The binder covers one face of a 3'-5' exonuclease from Saprospiraceae, a surface made mostly of helices and the loops beside them, with strands contributing at the edge. The middle of this patch is largely greasy, while lysines and an arginine give much of its surroundings a positive charge. The binder is a small helical protein of 83 residues. Everything reported here was computed, not measured: the structures are models, and the outcomes are predictions of binding taken from a model's own interface score.

Target, 3'-5' exonuclease: MYLIFDCSAIAKPTNYKAPFSDTFAWPRLIHLSWILLNSEYKPIEDFDCIVKPDGFTIDENVEKNAHIDADDIVKKGAPLEEILDKFSASVDKAEYIFAHNLSYNENVVGAEYIRKVKSINMFKKERYCLMQESTYYCKLPAKGGGYKWPTLNELHATCFNHGYKPTNNARADVIAAARCFIKLKKTGQLEDLFEE

Starting binder: RRRFSREEYDELEREAIELFRGLSEDAKKEVIELAQTGDRDAISNAVVRAIFDDEDDDFVDFLEDLLFLVDNDDFIDWILRQR

The two are predicted to dock like this:
Amino acid sequence: MYLIFDCSAIAKPTNYKAPFSDTFAWPRLIHLSWILLNSEYKPIEDFDCIVKPDGFTIDENVEKNAHIDADDIVKKGAPLEEILDKFSASVDKAEYIFAHNLSYNENVVGAEYIRKVKSINMFKKERYCLMQESTYYCKLPAKGGGYKWPTLNELHATCFNHGYKPTNNARADVIAAARCFIKLKKTGQLEDLFEE
Amino acid sequence: RRRFSREEYDELEREAIELFRGLSEDAKKEVIELAQTGDRDAISNAVVRAIFDDEDDDFVDFLEDLLFLVDNDDFIDWILRQR
């Protein structure tokens, strides 16, 4: 089974190169969304989890940065520990985990596991970045030669000949990322990851 | 309350209308049925399932736009008037 996830945070990290264990560098999670696909690429789990704020407040910068409605946070926010437990249960079922910009997403989520003193099971799984793994499929020229890592918009445009508006909203972005994953998988663009 | 800026929202709506008009009559009928599912959350969940059940890229491109527009009552009403 394949797990695709995406998250939104309340702010930018202060140091993108910090390890996830540096909880001062990584911002608080506010939105975590994931899809668990079976071998036929059908969603068997579909989670859209908004975090009830704990130890921080919601202001206009959080809404702008995460593109999430304050009313949704109030109505739908759940305790972080419950969300991490659900995510861990889905991770246990997955053989492979994907995200567009995996490093960012796994560091934001991983820092929350550290803060809650919870065991992190996703780092035991095969994990791949859709941004990096689709580089040669997209073939977008980089300054200085070679190919650049595609944005989700660029990857979507390559897959479907139509761009995807970047939202930074975890729900919308994970659905677009999962759609791109299915296209890449069905067209043989990820075969190196699954070779035995 | 903002998911998009006003300019981004207007652009998305124009794009969605263009995509809808390019759909087959069967796909338009499916969109109208999705818009009749219920409240915002019900429509959103039905749209997500449809995205993963269909292989028509133009239809699914429209469904991605609809997912962002489900809280726009005027746009949903516009869809329902396309019968």

In the starting model, the binder's helices 3 and 4 supplied most of the interface. On helix 3, F52 was the main greasy anchor, lying against the target's I35, P43, I175, A178 and I182, with V48 and I51 also against I175. On helix 4, D57, D61 and E64 all formed salt bridges with the target's R179, and F68 lay against Y164, T167 and A172. Helix 1 contributed a salt bridge from E11 to K165. Each trial changed one or two binder residues in the template, meaning the best design reached by that point.

**Trial 1: R1K**

The change was R1K, in the loop at the start of the binder. R1 made only slight contact with the target's D69. The variant scored level with the template, which was kept. K1 rested against D69 and formed a salt bridge with D72. Both residues carry a positive charge, so the swap probably altered the local pairing without changing its basic character.

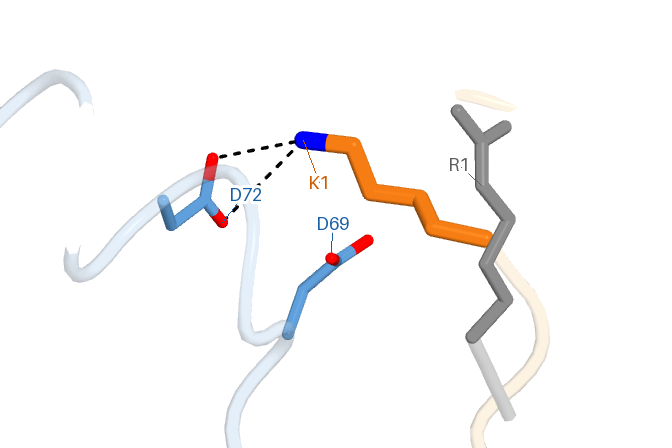
Close-up of R1K, with the old side chain in gray, the new one in orange and the target's D69 and D72 in blue. Throughout, dashed lines are the polar contacts of just the one model drawn; the text follows the consensus of the predictions, so the two can differ.

**Trial 2: F52W and D57S**

Two changes were made together: F52W on helix 3 and D57S on helix 4. F52 was the greasy anchor described above, while D57 lay against the target's F160 and paired with R179. The double variant scored far below the template, which stayed in place. The model could not place the variant with confidence, so no new contacts can be read from it. Tryptophan's extra bulk and the lost acid are both plausible causes, and the trial does not separate them.

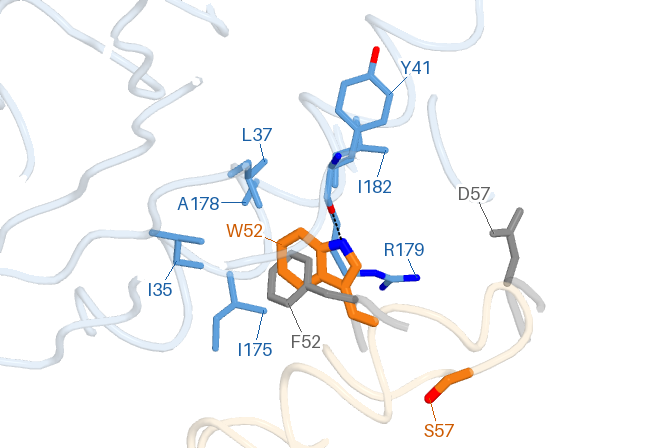
Close-up of F52W and D57S, with the target's I35, L37, Y41, I175, A178, R179 and I182.

**Trial 3: I51F and D61Y**

This trial combined I51F on helix 3 with D61Y on helix 4. I51 lay against the target's I175; D61 touched H162 and formed a salt bridge with R179. The pair was disfavored by the calculation, and the template did not change. No reliable pose came with the variant. Tyrosine lacks the negative charge that aspartate offered R179, which may have contributed, although the larger side chain at position 51 could equally be to blame.

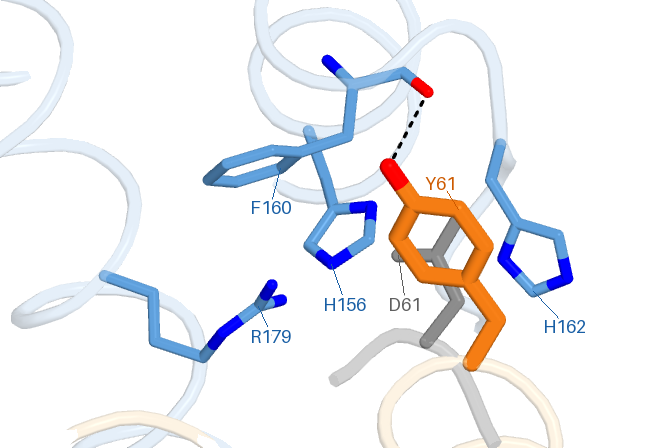
Close-up of D61Y, with the target's H156, F160, H162 and R179.

**Trial 4: L12M and F52K**

Here L12M on helix 1 was joined by F52K on helix 3. L12 only grazed the target's K165, whereas F52 filled the greasy area around I175 and I182. The variant was predicted to bind more weakly, and the template was retained. Its pose was too uncertain to interpret. A charged lysine is poorly suited to greasy surroundings, a likely reason for the drop, but the part played by L12M is unknown.

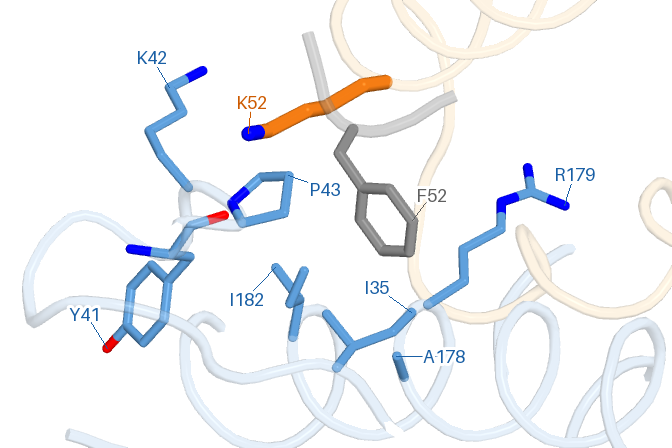
Close-up of F52K, with the target's I35, Y41, K42, P43, A178, R179 and I182.

**Trial 5: F4N and V60G**

The changes were F4N, in the loop before helix 1, and V60G, on helix 4. F4 lay against the target's T167 and V60 against R179. Together they were predicted to boost binding, and the variant became the new template. Neither replacement gained a firm contact: N4 had no lasting one, and G60 merely brushed R179. The binder shifted on the target, however, and E64 came to rest against A176. The contacts do not explain the gain, nor can it be assigned to either change.

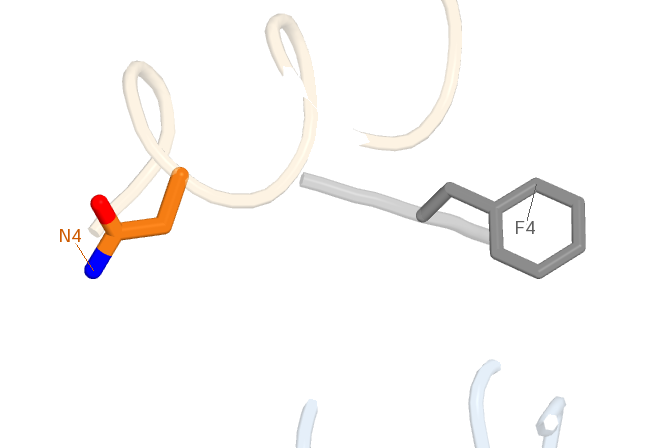
Close-up of F4N, where no target residue is near enough to be drawn.

**Trial 6: F52L and L67M**

F52L on helix 3 was tried with L67M on helix 4. In the new template, F52 kept its greasy contacts and its backbone also hydrogen-bonded to the target's K42; L67 lay against I175. The variant scored far below the template, which was kept. L52 still reached I35, P43, A178 and I182 but lost I175, while M67 touched Y164, A172, I175 and A176. The pose moved, R49 gained contact with P43, and E15 and E64 lost theirs with H162 and A176. Leucine's smaller, non-aromatic side chain may have filled the site less well, though M67 may also have contributed.

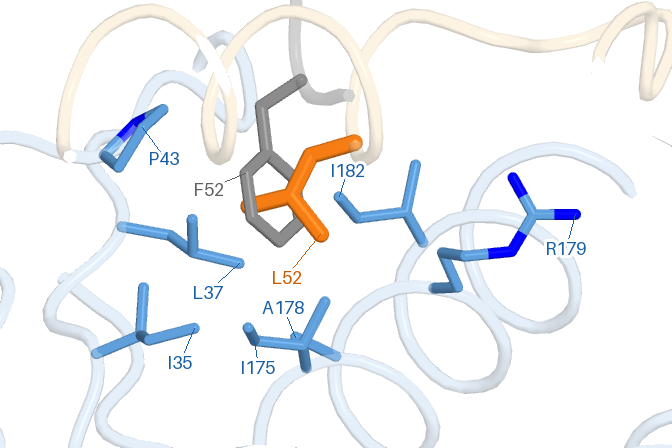
Close-up of F52L, with the target's I35, L37, P43, I175, A178, R179 and I182.

**Trial 7: L19F and F52I**

L19F on helix 1 accompanied F52I on helix 3. L19 had only a passing contact with the target's H162, while F52 held the same greasy site as before. The calculation strongly disfavored the pair, leaving the template as it was. The model offered no dependable placement. Isoleucine is greasy but smaller than phenylalanine, which may have mattered; the effect of the bulkier residue at position 19 cannot be separated.

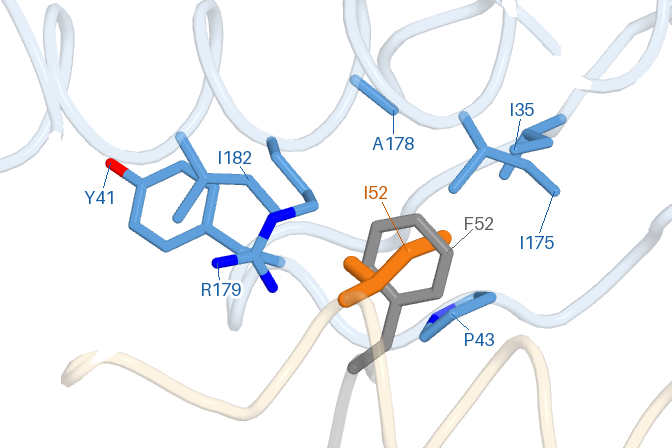
Close-up of F52I, with the target's I35, Y41, P43, I175, A178, R179 and I182.

**Trial 8: E64K**

A single change, E64K, was made on helix 4. E64 hydrogen-bonded to the target's H156, formed a salt bridge with R179, and lay against H156, A176 and R179. The variant was predicted to bind much more weakly, and the template was retained. Its pose was not confident. Lysine reverses the charge facing R179, so repulsion in place of attraction is the likely reason.

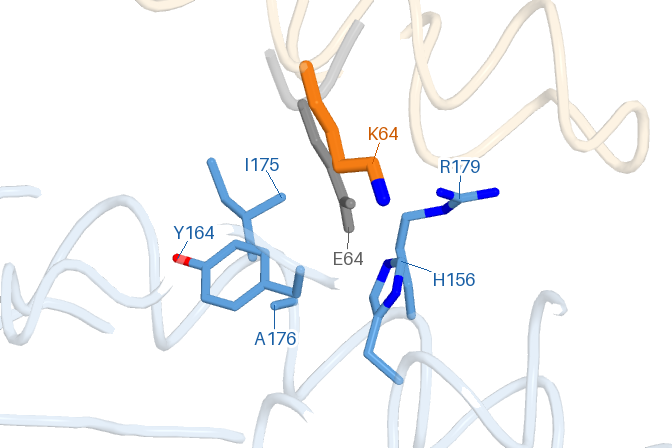
Close-up of E64K, with the target's H156, Y164, I175, A176 and R179.

**Trial 9: F52L and G60W**

F52L returned, this time with G60W on helix 4. F52 was the greasy anchor, and G60 barely met the target's R179. The score was essentially unchanged, so the template stayed. L52 kept P43, A178 and I182 but lost I35 and I175. W60 lay against H156, H162, Y164 and R179. The pose shifted: R49 gained a hydrogen bond to the backbone of P43, V48 exchanged I175 for D46, and E15 and D57 lost contact with H162 and F160. The large aromatic surface of W60 may have offset what L52 gave up, but this remains an inference.

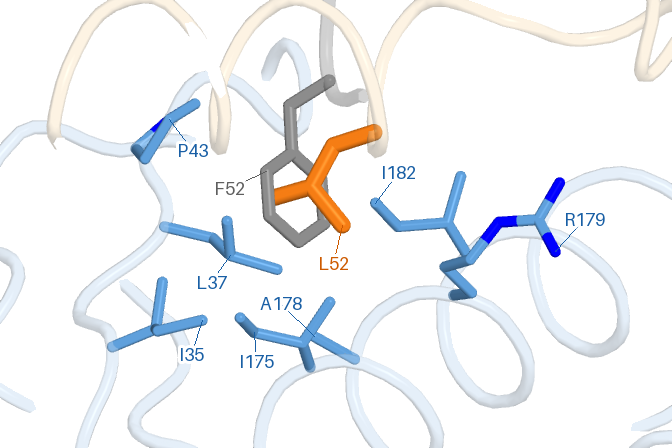
Close-up of F52L, with the target's I35, L37, P43, I175, A178, R179 and I182.

**Trial 10: D61W and E64D**

Both changes, D61W and E64D, fell on helix 4. D61 touched the target's H162 and paired with R179; E64 paired with R179 and hydrogen-bonded to H156. The variant scored far below the template, which was not replaced. No trustworthy pose was obtained. D61W removed one negative charge near R179 and E64D shortened another acidic side chain, so weaker pairing is a reasonable suspicion, with the shares undetermined.

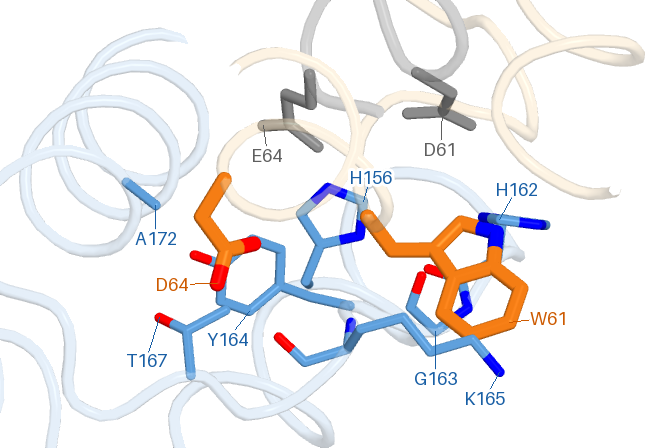
Close-up of E64D and D61W, with the target's H156, H162, G163, Y164, K165, T167 and A172.

**Trial 11: E55A and L67V**

E55A, in the loop between helices 3 and 4, was combined with L67V on helix 4. E55 formed a salt bridge with the target's K186, and L67 lay against I175. The variant ranked about equal to the template, which was kept. A55 had no lasting contact and V67 only skimmed I175; I51 also lost its contact with I175, while V48 gained one with D46. On these contacts alone a loss might have been expected, so they do not explain the level score.

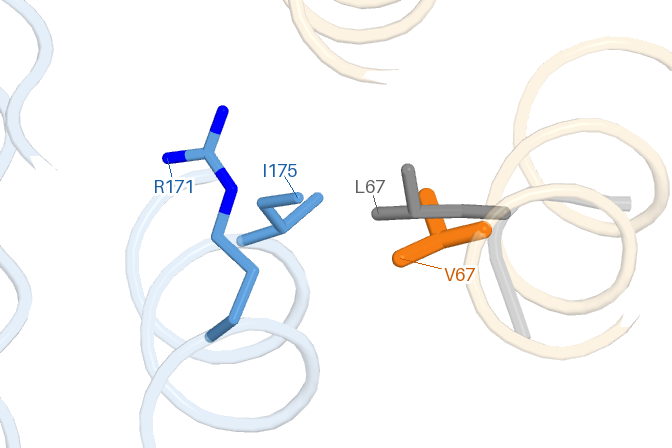
Close-up of L67V, with the target's R171 and I175.

**Trial 12: I51E**

The only change was I51E on helix 3. I51 lay against the target's I175 and R179. The variant was predicted to diminish binding by a large margin, and the template was unaffected. The modelled position was unreliable. Glutamate puts a charge beside the greasy I175, a probable cost that the nearness of R179 evidently did not repay in the calculation.

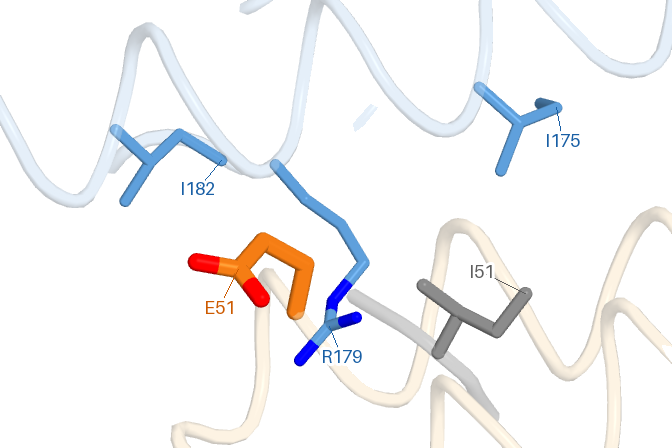
Close-up of I51E, with the target's I175, R179 and I182.

**Trial 13: L12R**

L12R was made alone on helix 1. L12 touched the target's K165 only lightly. The variant scored far below the template, which remained in use. The model settled on no clear pose. Arginine brings a positive charge close to the positive K165, so repulsion may have contributed, although the slight original contact does not account for so large a fall.

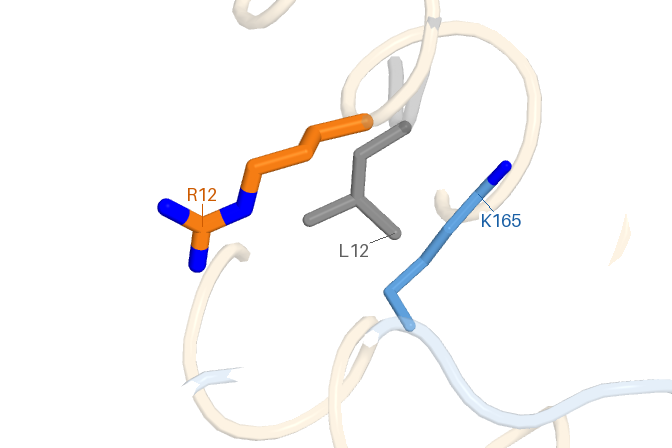
Close-up of L12R, with the target's K165.

**Trial 14: R1D and D61M**

R1D in the opening loop was paired with D61M on helix 4. R1 had no lasting contact in this template, while D61 touched the target's H162 and formed a salt bridge with R179. The calculation disfavored the variant, and the template was kept. D1 also found no lasting contact. M61 lay against H156 and H162 but no longer paired with R179, and the binder's D71 came close to the target's D72, which has the same charge. Losing the salt bridge is a likely factor, though R1D may have added to the drop.

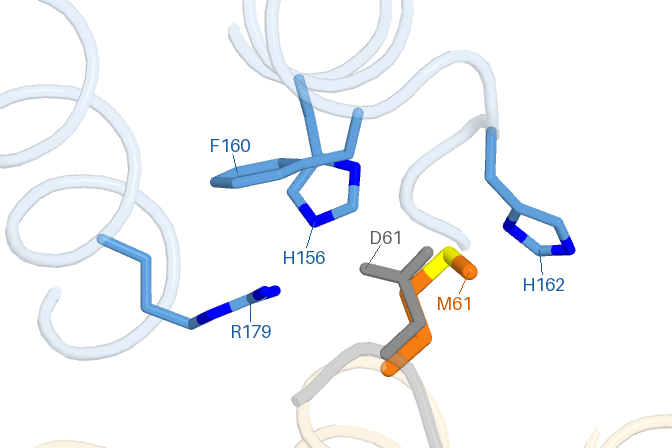
Close-up of D61M, with the target's H156, F160, H162 and R179.

**Trial 15: E64D**

E64D was now tested by itself. E64 hydrogen-bonded to the target's H156, formed a salt bridge with R179, and lay against H156, A176 and R179. The variant was predicted to bind far more weakly, so the template stood. Its pose was uncertain. Aspartate keeps the negative charge but is shorter, which suggests that reach as well as charge mattered here.

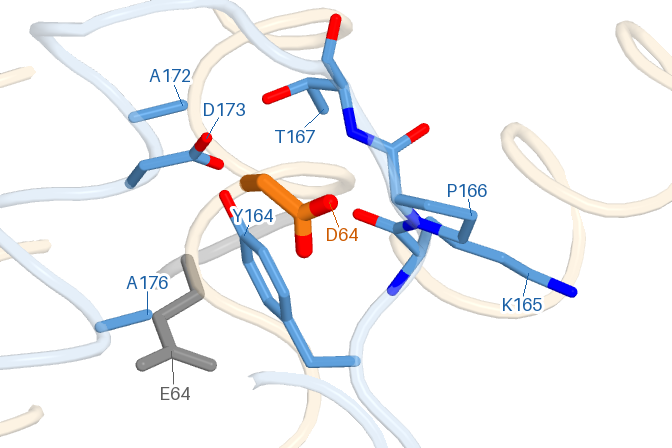
Close-up of E64D, with the target's Y164, K165, P166, T167, A172, D173 and A176.

**Trial 16: R3H and D61N**

R3H in the opening loop was joined by D61N on helix 4. R3 had no lasting contact, while D61 touched the target's H162 and formed a salt bridge with R179. The variant scored above the template and replaced it. H3 lay against H67, and N61 kept its contact with H162 while hydrogen-bonding to R179. Asparagine is close to aspartate in size and still polar, which may be why the link to R179 survived without the charge. Which change brought the gain is not known.

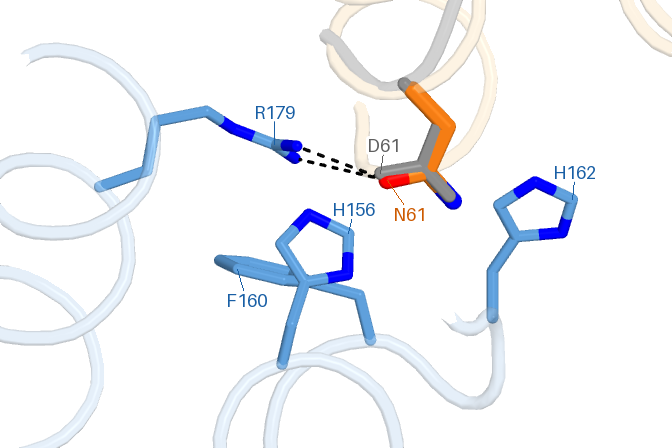
Close-up of D61N, with the target's H156, F160, H162 and R179.

**Trial 17: F68Q**

F68Q was a single change on helix 4. F68 lay against the target's T167. The variant was favored by the calculation and became the template. Q68 lay against A172 instead, and H3 gained contact with E63. A polar side chain may suit this spot better than a large greasy one, but the modest change in contacts does not fully explain the improvement.

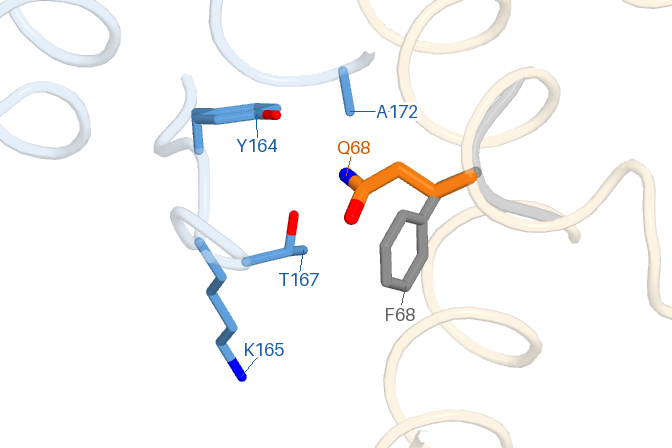
Close-up of F68Q, with the target's Y164, K165, T167 and A172.

**The best design and what the target wants**

The best design overall was the one from trial 17, which carried R3H, F4N, V60G, D61N and F68Q. It scored far above the starting binder, and its interface was modelled with confidence.

Final binder: RRHNSREEYDELEREAIELFRGLSEDAKKEVIELAQTGDRDAISNAVVRAIFDDEDDDFGNFLEDLLQLVDNDDFIDWILRQR

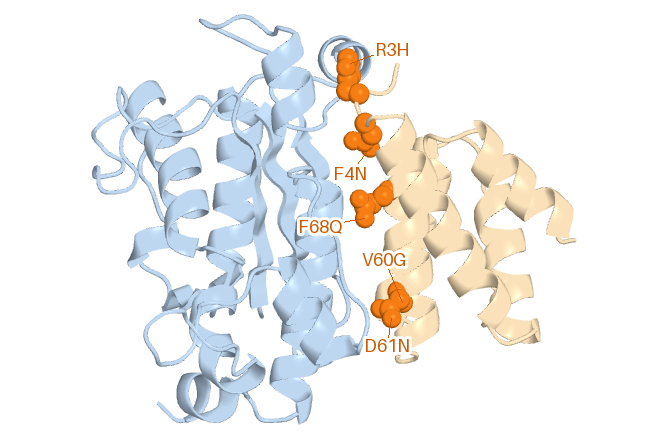
The whole final complex, with the target in pale blue, the binder in pale orange and the side chains that differ from the start as orange spheres.

The predictions favored a greasy core ringed by polar and charged contacts. At the core, F52 lay against the target's I35, P43, I175, A178 and I182. No replacement there improved the score: tryptophan, lysine, isoleucine and leucine all appeared in weaker variants, although leucine held level when W60 came with it. Since every change at position 52 had a partner, phenylalanine is the favored choice rather than a proven need. Position 51 appeared to want a greasy residue against I175, and glutamate there was costly on its own.

The clearest demand was at position 64. Glutamate bridged the target's H156 and R179, and both the reversed charge of lysine and the shorter aspartate were strongly disfavored when tested alone. At position 61, the predictions favored a compact polar residue able to engage R179. Aspartate and asparagine both did so, while variants with tyrosine, tryptophan or methionine fell, always alongside another change.

At position 68, glutamine was favored over phenylalanine in a direct test. Arginine at position 12 is best avoided, even though leucine barely met the target there. The gains involving positions 3, 4, 60 and 61 came in pairs, so their separate worth is unknown.

Around the rim, the final model matched charges with the target: E11 with K165, R40 with D72, D41 with K76, E55 with K186 and D57 with K183. Acidic side chains are a sensible match for those lysines, but most of these pairs were never tested, and losing E55 alongside L67V made no clear difference. For a new binder to this surface, the predictions favor keeping F52, I51 and E64, retaining a compact polar partner for R179 at position 61, and keeping charge out of the greasy center.